Biochemist: The target is acyl carrier protein from Cyanophyceae: MIDEIKGLLEDVKGVPGFSKELSDSTNIIEDVKLDSLEMINFMLKIENELKVEIDFEQLEFSYFSSIKAFSEFLSKMKRLN

The starting binder is a nanobody, numbered sequentially along its chain: QVQLQESGGGLVQAGGSLRLSCAASGTIDNILSKGWYRQAPGKEREFVAAILSSGSIKYADSVKGRFTISRDNAKNTVYLQMNSLKPEDTAVYYCAVLRFDPERQTLLLYWGQGTQVTVSS

In silico complex, binder last:
Amino acid sequence: MIDEIKGLLEDVKGVPGFSKELSDSTNIIEDVKLDSLEMINFMLKIENELKVEIDFEQLEFSYFSSIKAFSEFLSKMKRLN
Amino acid sequence: QVQLQESGGGLVQAGGSLRLSCAASGTIDNILSKGWYRQAPGKEREFVAAILSSGSIKYADSVKGRFTISRDNAKNTVYLQMNSLKPEDTAVYYCAVLRFDPERQTLLLYWGQGTQVTVSS
């Protein structure tokens, strides 16, 4: 899921090649610097592209501390067809 | 939690106007942004307009100059004034709110049920 997350972050930022600057340890908030609109767009793309339903009551802000942590969180979410 | 109710959709002729409303109720503190998205048949849900907690207002390029987002904090309501409507504006319009829960340290995204806007040629 990590490579898919990197691709979606690139799509949200609108900068070609942005995903190549990302690593598994990249902090989605502090390093990518998503504003609140970009955050909504990112989560919408996650649900649509990765076919998961995010349980927002479990979405702790700390899961954005790395792409790896966020990927592990998403792996626990309900699959959508 | 947050309940969002859209209203104001309907059928309108091209060139016409509609005003959408989104009333928020429940736990409405710590709102990071609120805004409008839309989904046309066979397409993904796309951004339309938002007001961020900083006061910054953002629009999709396709609606700039035609749509205006505004809010009434006393009524916990956000509005979308849609002018110069085109058939390509036909979609279900959704209200969205991003909220931070400081007690659980969680990020919460809420959607309304949607309101249909249909623009006939």

All the structures and binding outcomes we discuss are computed predictions, and none comes from an assay.

The first step is Leu108→Ile, in the binder's CDR3, where leucine rests against the target's Phe56 and Glu57. Does it strengthen binding?

Structural biologist: No, predicted binding stays about the same, so the starting design remains the parent, the best so far. Isoleucine keeps the Phe56 contact and loses Glu57, and a few contacts shift elsewhere. Leucine's exact shape seems unimportant here.

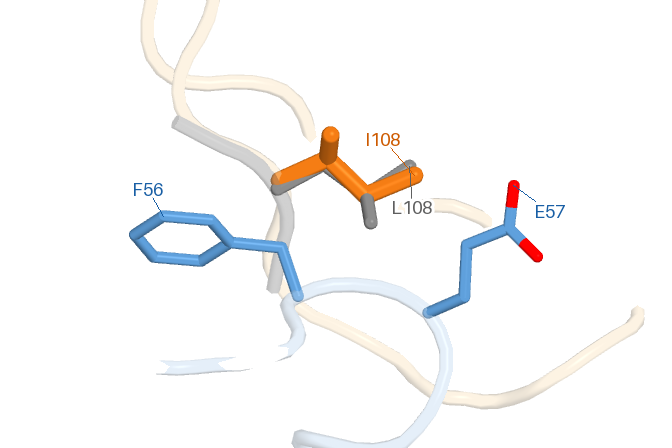
Leu108→Ile, with the old side chain gray, the new one orange, and target residues Phe56 and Glu57 blue. Throughout, dashed lines are the polar contacts of just the one model drawn; only those that persist from model to model count as bonds in the text.

Biochemist: Leu52, in CDR2, only grazes the target's Asp35, Ser36 and Leu37. Is binding impaired by Leu52→Ser?

Structural biologist: Yes, it's predicted to be impaired. No reliable bound arrangement emerges, so serine's contacts are unknown. Leucine may supply more useful nonpolar surface than its light contacts suggest.

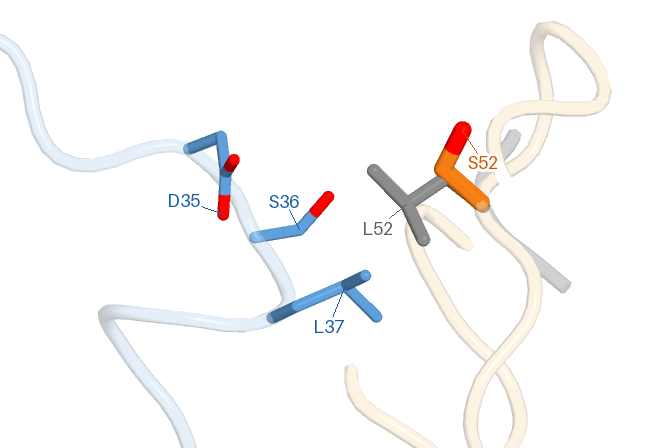
Leu52→Ser beside the target's Asp35, Ser36 and Leu37.

Biochemist: Is Leu52→Ala, at that same lightly touching position, a neutral change?

Structural biologist: No, it's computed to be detrimental, again without a dependable pose. Since both a polar and a nonpolar small residue fall short, the likely problem is lost bulk. Leu52 stays.

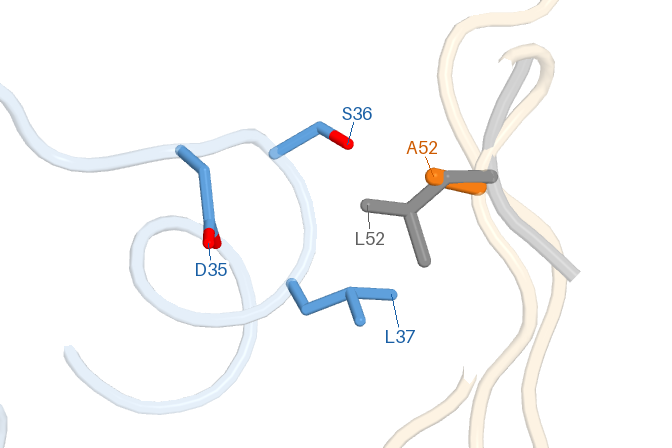
Leu52→Ala beside the target's Asp35, Ser36 and Leu37.

Biochemist: Lys58, also in CDR2, lies against the target's Leu37. Does Lys58→Arg undermine what the parent does well?

Structural biologist: No, it builds on it in the predictions, and becomes the parent. Arginine keeps the Leu37 contact and adds a salt bridge to the target's Asp35, probably because its longer, forked side chain reaches the carboxylate more easily. Among other shifts, the binder's Leu52 now settles against Asp35.

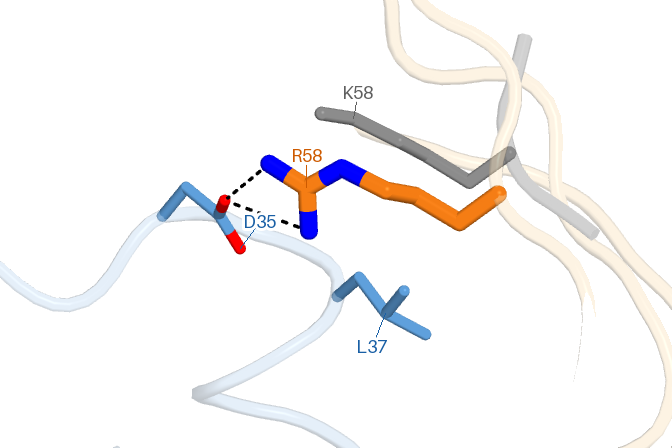
Lys58→Arg with the target's Asp35 and Leu37.

Biochemist: Does Arg58→Ala, trimming the side chain that meets Asp35 and Leu37, strengthen binding?

Structural biologist: No, predicted binding gets much weaker, and the binder can't be placed with confidence. Alanine presumably gives up both the charge pairing and the packing.

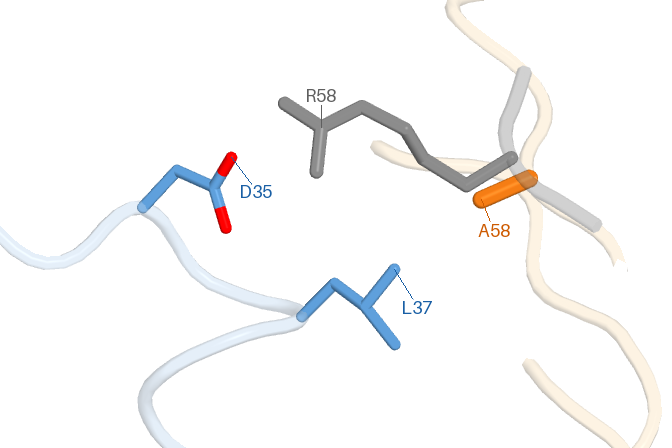
Arg58→Ala with the target's Asp35 and Leu37.

Biochemist: In this parent, Leu108 touches the target's Phe56. Is binding impaired by Leu108→Asn?

Structural biologist: Not at all; it's predicted to be enhanced, and we carry it forward. Asparagine hydrogen-bonds to the backbone of Phe56, although the binder's Arg104 loses a hydrogen bond to the target's Glu57 backbone. An amide can satisfy a backbone polar group as neither leucine nor isoleucine can, which may explain the gain.

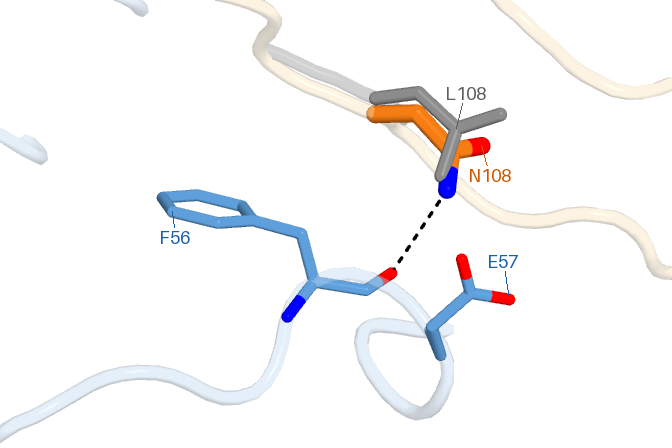
Leu108→Asn near the target's Phe56 and Glu57.

Biochemist: Leu98, in CDR3, sits against Ser36, Met39 and Ile40 on a target helix. Is Leu98→Lys neutral for binding?

Structural biologist: No, it's highly detrimental in the model, which finds no trustworthy pose. Burying a charge against this largely nonpolar surface would probably strip away its water with little compensation.

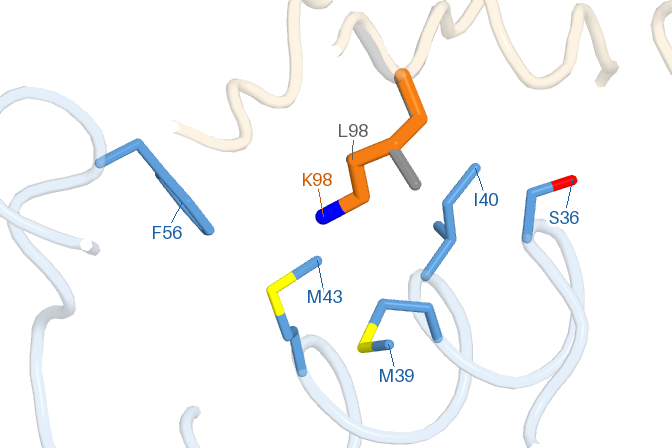
Leu98→Lys laid onto the parent's pose, with the target's Ser36, Met39, Ile40, Met43 and Phe56.

Biochemist: Ser33, in CDR1, just brushes the target's Ser36, Leu37 and Ile40. Does Ser33→Thr undermine the parent's binding?

Structural biologist: No, it builds on it, with a large predicted gain, and this is the new parent. Threonine hydrogen-bonds to Ser36 and nestles against Ile40. Its extra methyl group probably fills a small gap while helping to orient the hydroxyl.

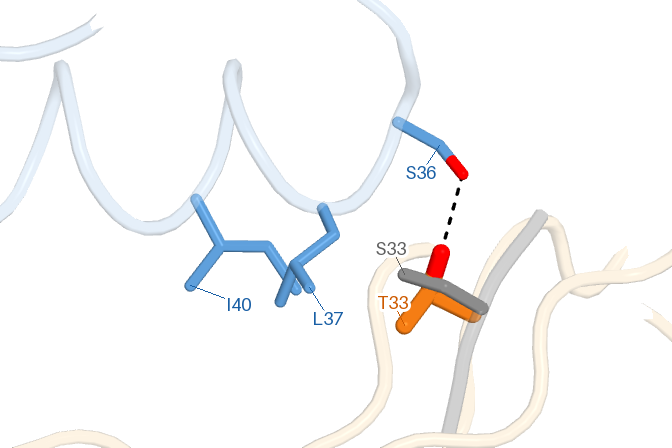
Ser33→Thr with the target's Ser36, Leu37 and Ile40.

Biochemist: Its CDR1 neighbor Lys34 makes no lasting contact with the target. Does Lys34→Arg strengthen binding?

Structural biologist: No, expected binding stays about the same. Arginine keeps the charge and likewise finds no steady partner, so the parent is unchanged.

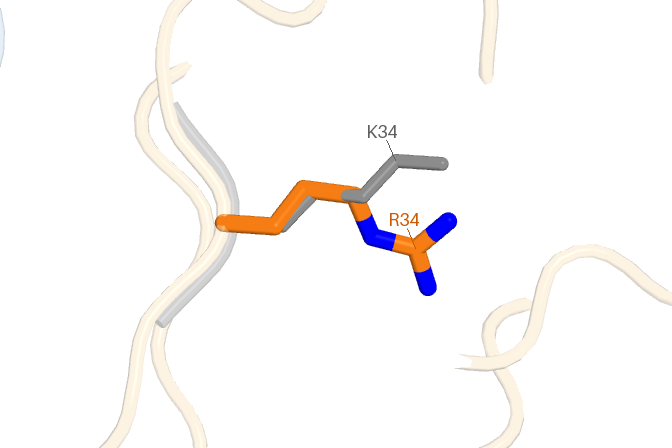
Lys34→Arg, with no target residue close enough to draw.

Biochemist: Gln105, in CDR3, forms a backbone-to-backbone hydrogen bond with the target's Phe61. Is binding impaired by Gln105→Lys?

Structural biologist: No, it's preserved in the prediction, though the replacement isn't adopted. Lysine makes the same bond, which needs no side-chain atoms.

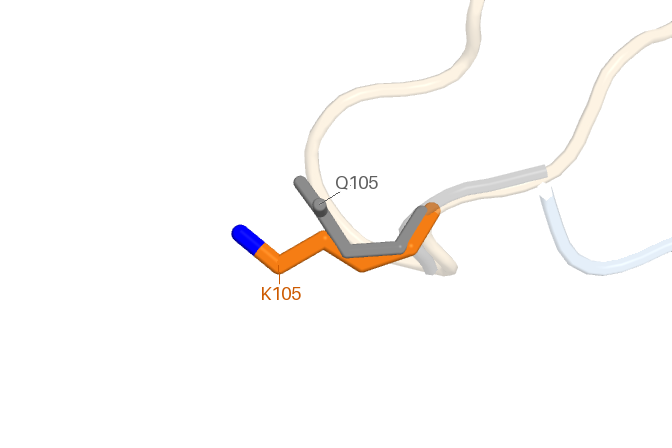
Gln105→Lys, with no target residue near enough to be shown.

Biochemist: Is Gln105→Tyr, at that same backbone link, a neutral change?

Structural biologist: No, it's predicted to be detrimental. Tyrosine keeps the bond and even adds packing against Phe61, so the contacts don't explain the loss. An extra contact doesn't guarantee a better design.

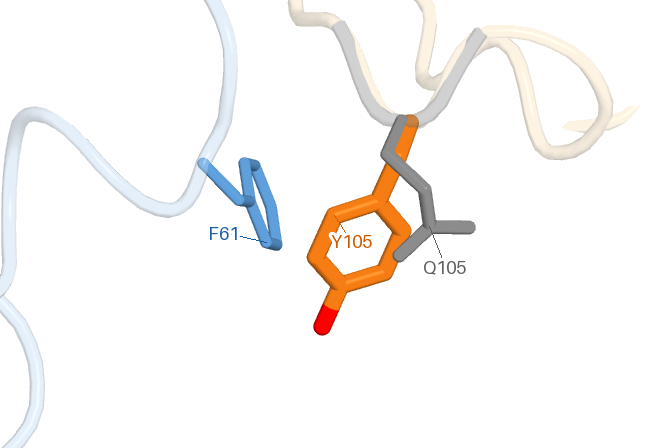
Gln105→Tyr beside the target's Phe61.

Biochemist: Pro102, also in CDR3, has no consistent contact with the target. Does Pro102→Ser undermine what the parent does well?

Structural biologist: No, predicted binding keeps pace, and the parent stays. Serine doesn't engage the target either, and the loop apparently manages without proline's rigidity.

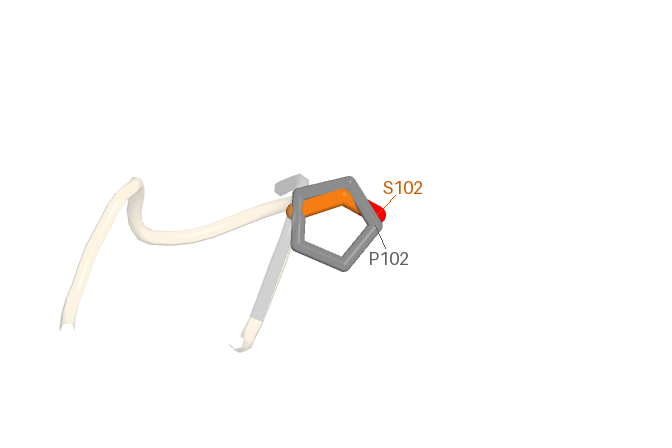
Pro102→Ser, with no target residue close enough to appear.

Biochemist: Leu32, in CDR1, hydrogen-bonds through its backbone to the target's Ser36. Does Leu32→Ile strengthen binding?

Structural biologist: No, modelled binding gets weaker. Isoleucine touches Ser36 but loses the hydrogen bond, and the binder's Leu52 loses its packing against the target's Asp35. Branching next to the backbone may shift the loop.

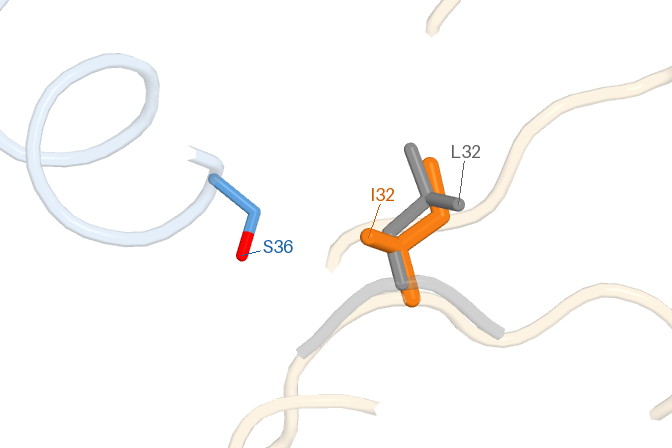
Leu32→Ile beside the target's Ser36.

Biochemist: The next step returns to the binder's Leu98, which covers the target's Ser36, Met39 and Ile40. Is binding impaired by Leu98→Ala?

Structural biologist: Yes, severely, according to the prediction. Alanine reaches only Ile40, and the binder's Asn108 loses its bond to the target's Phe56 backbone. Taken with the lysine result, this suggests the site needs both bulk and nonpolar character.

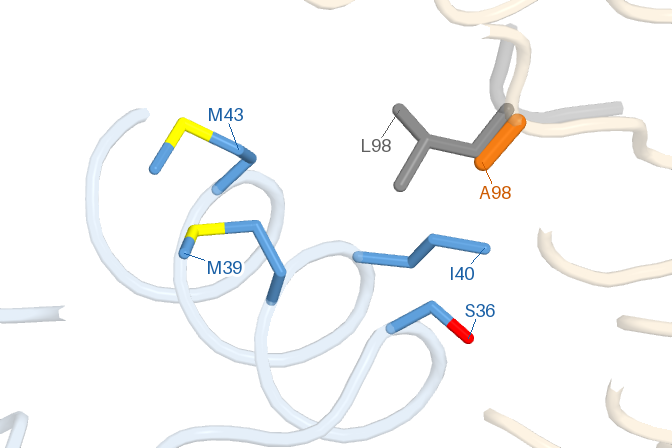
Leu98→Ala with the target's Ser36, Met39, Ile40 and Met43.

Biochemist: Back at the binder's Leu32, with its backbone bond to the target's Ser36, is Leu32→Val neutral?

Structural biologist: No, it's computed to be detrimental. Valine keeps that bond and leans on Ser36, while the binder's Leu107 loses contact with the target's Phe61. A broken hydrogen bond therefore can't explain both replacements here. Valine and isoleucine both branch at the beta carbon, which may suit this loop poorly.

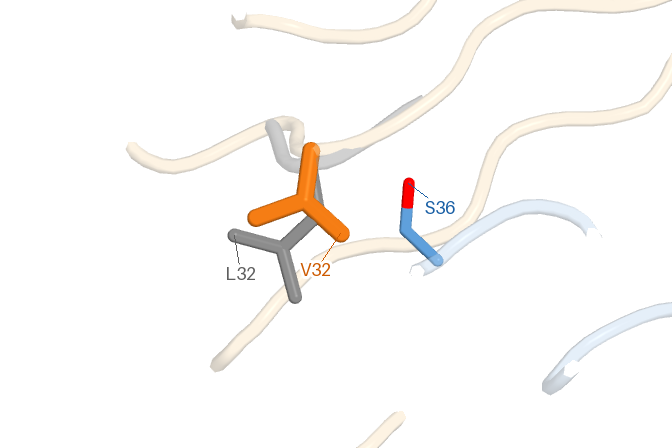
Leu32→Val beside the target's Ser36.

Biochemist: The binder's Arg58 pairs with the target's Asp35 and rests on its Leu37. Does Arg58→Tyr undermine the parent's binding?

Structural biologist: Yes, it's predicted to undermine it. Tyrosine still covers Leu37 but can't form the salt bridge. Across the residues tried here, packing seems to help, and packing combined with a charge that reaches Asp35 seems to help most.

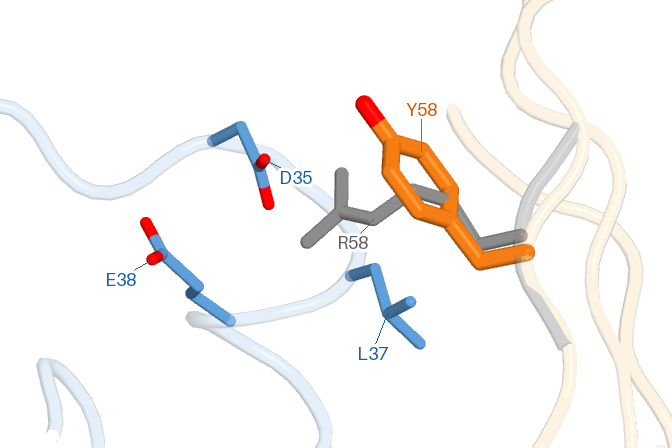
Arg58→Tyr with the target's Asp35, Leu37 and Glu38.

Biochemist: Which design comes out best overall?

Structural biologist: The one carrying Ser33→Thr/Lys58→Arg/Leu108→Asn. It's predicted to bind far better than the start, and its interface is modelled with confidence. Its sequence is: QVQLQESGGGLVQAGGSLRLSCAASGTIDNILTKGWYRQAPGKEREFVAAILSSGSIRYADSVKGRFTISRDNAKNTVYLQMNSLKPEDTAVYYCAVLRFDPERQTLNLYWGQGTQVTVSS

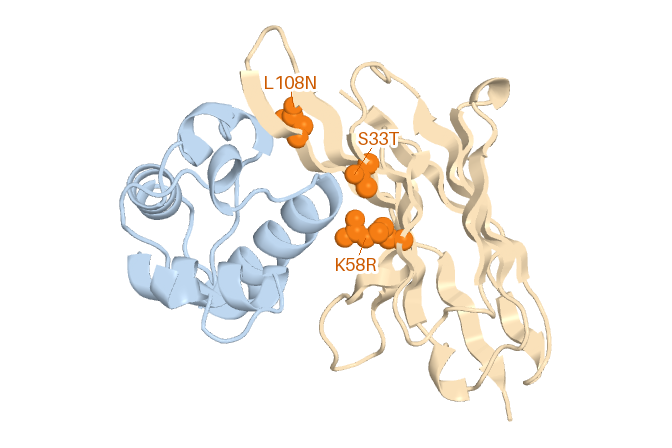
The whole final complex, with the target pale blue, the binder pale orange, and the side chains that differ from the start as orange spheres.

Biochemist: So what does this target want from a binder?

Structural biologist: The predictions favor nonpolar cover for its helical face, with well-placed polar partners alongside. The binder's Leu98 lies over the target's Met39 and Ile40. Framework residues contribute too, though no step tests them: Phe47 meets the target's Leu37, while Tyr37 and Trp111 meet its Leu44. Near the start of that helix, the favored binder residues are threonine at 33, to bond with the target's Ser36 and touch its Ile40, and arginine at 58, to pair with its Asp35 while covering its Leu37.

Along the target's stretch from Phe56 to Phe64, the predictions favor hydrogen bonds to its backbone, from the main chain of binder residues 105 and 107 and from asparagine at 108. The binder's Phe100, Leu107 and Leu109 cover the target's phenylalanines there.

On the binder, they disfavor a small or charged residue at 98, a small one at 52, beta branching at 32, tyrosine at 105, and giving up arginine at 58. The replacements tried at 34 and 102, which lack steady target contacts, leave predicted binding about where it is.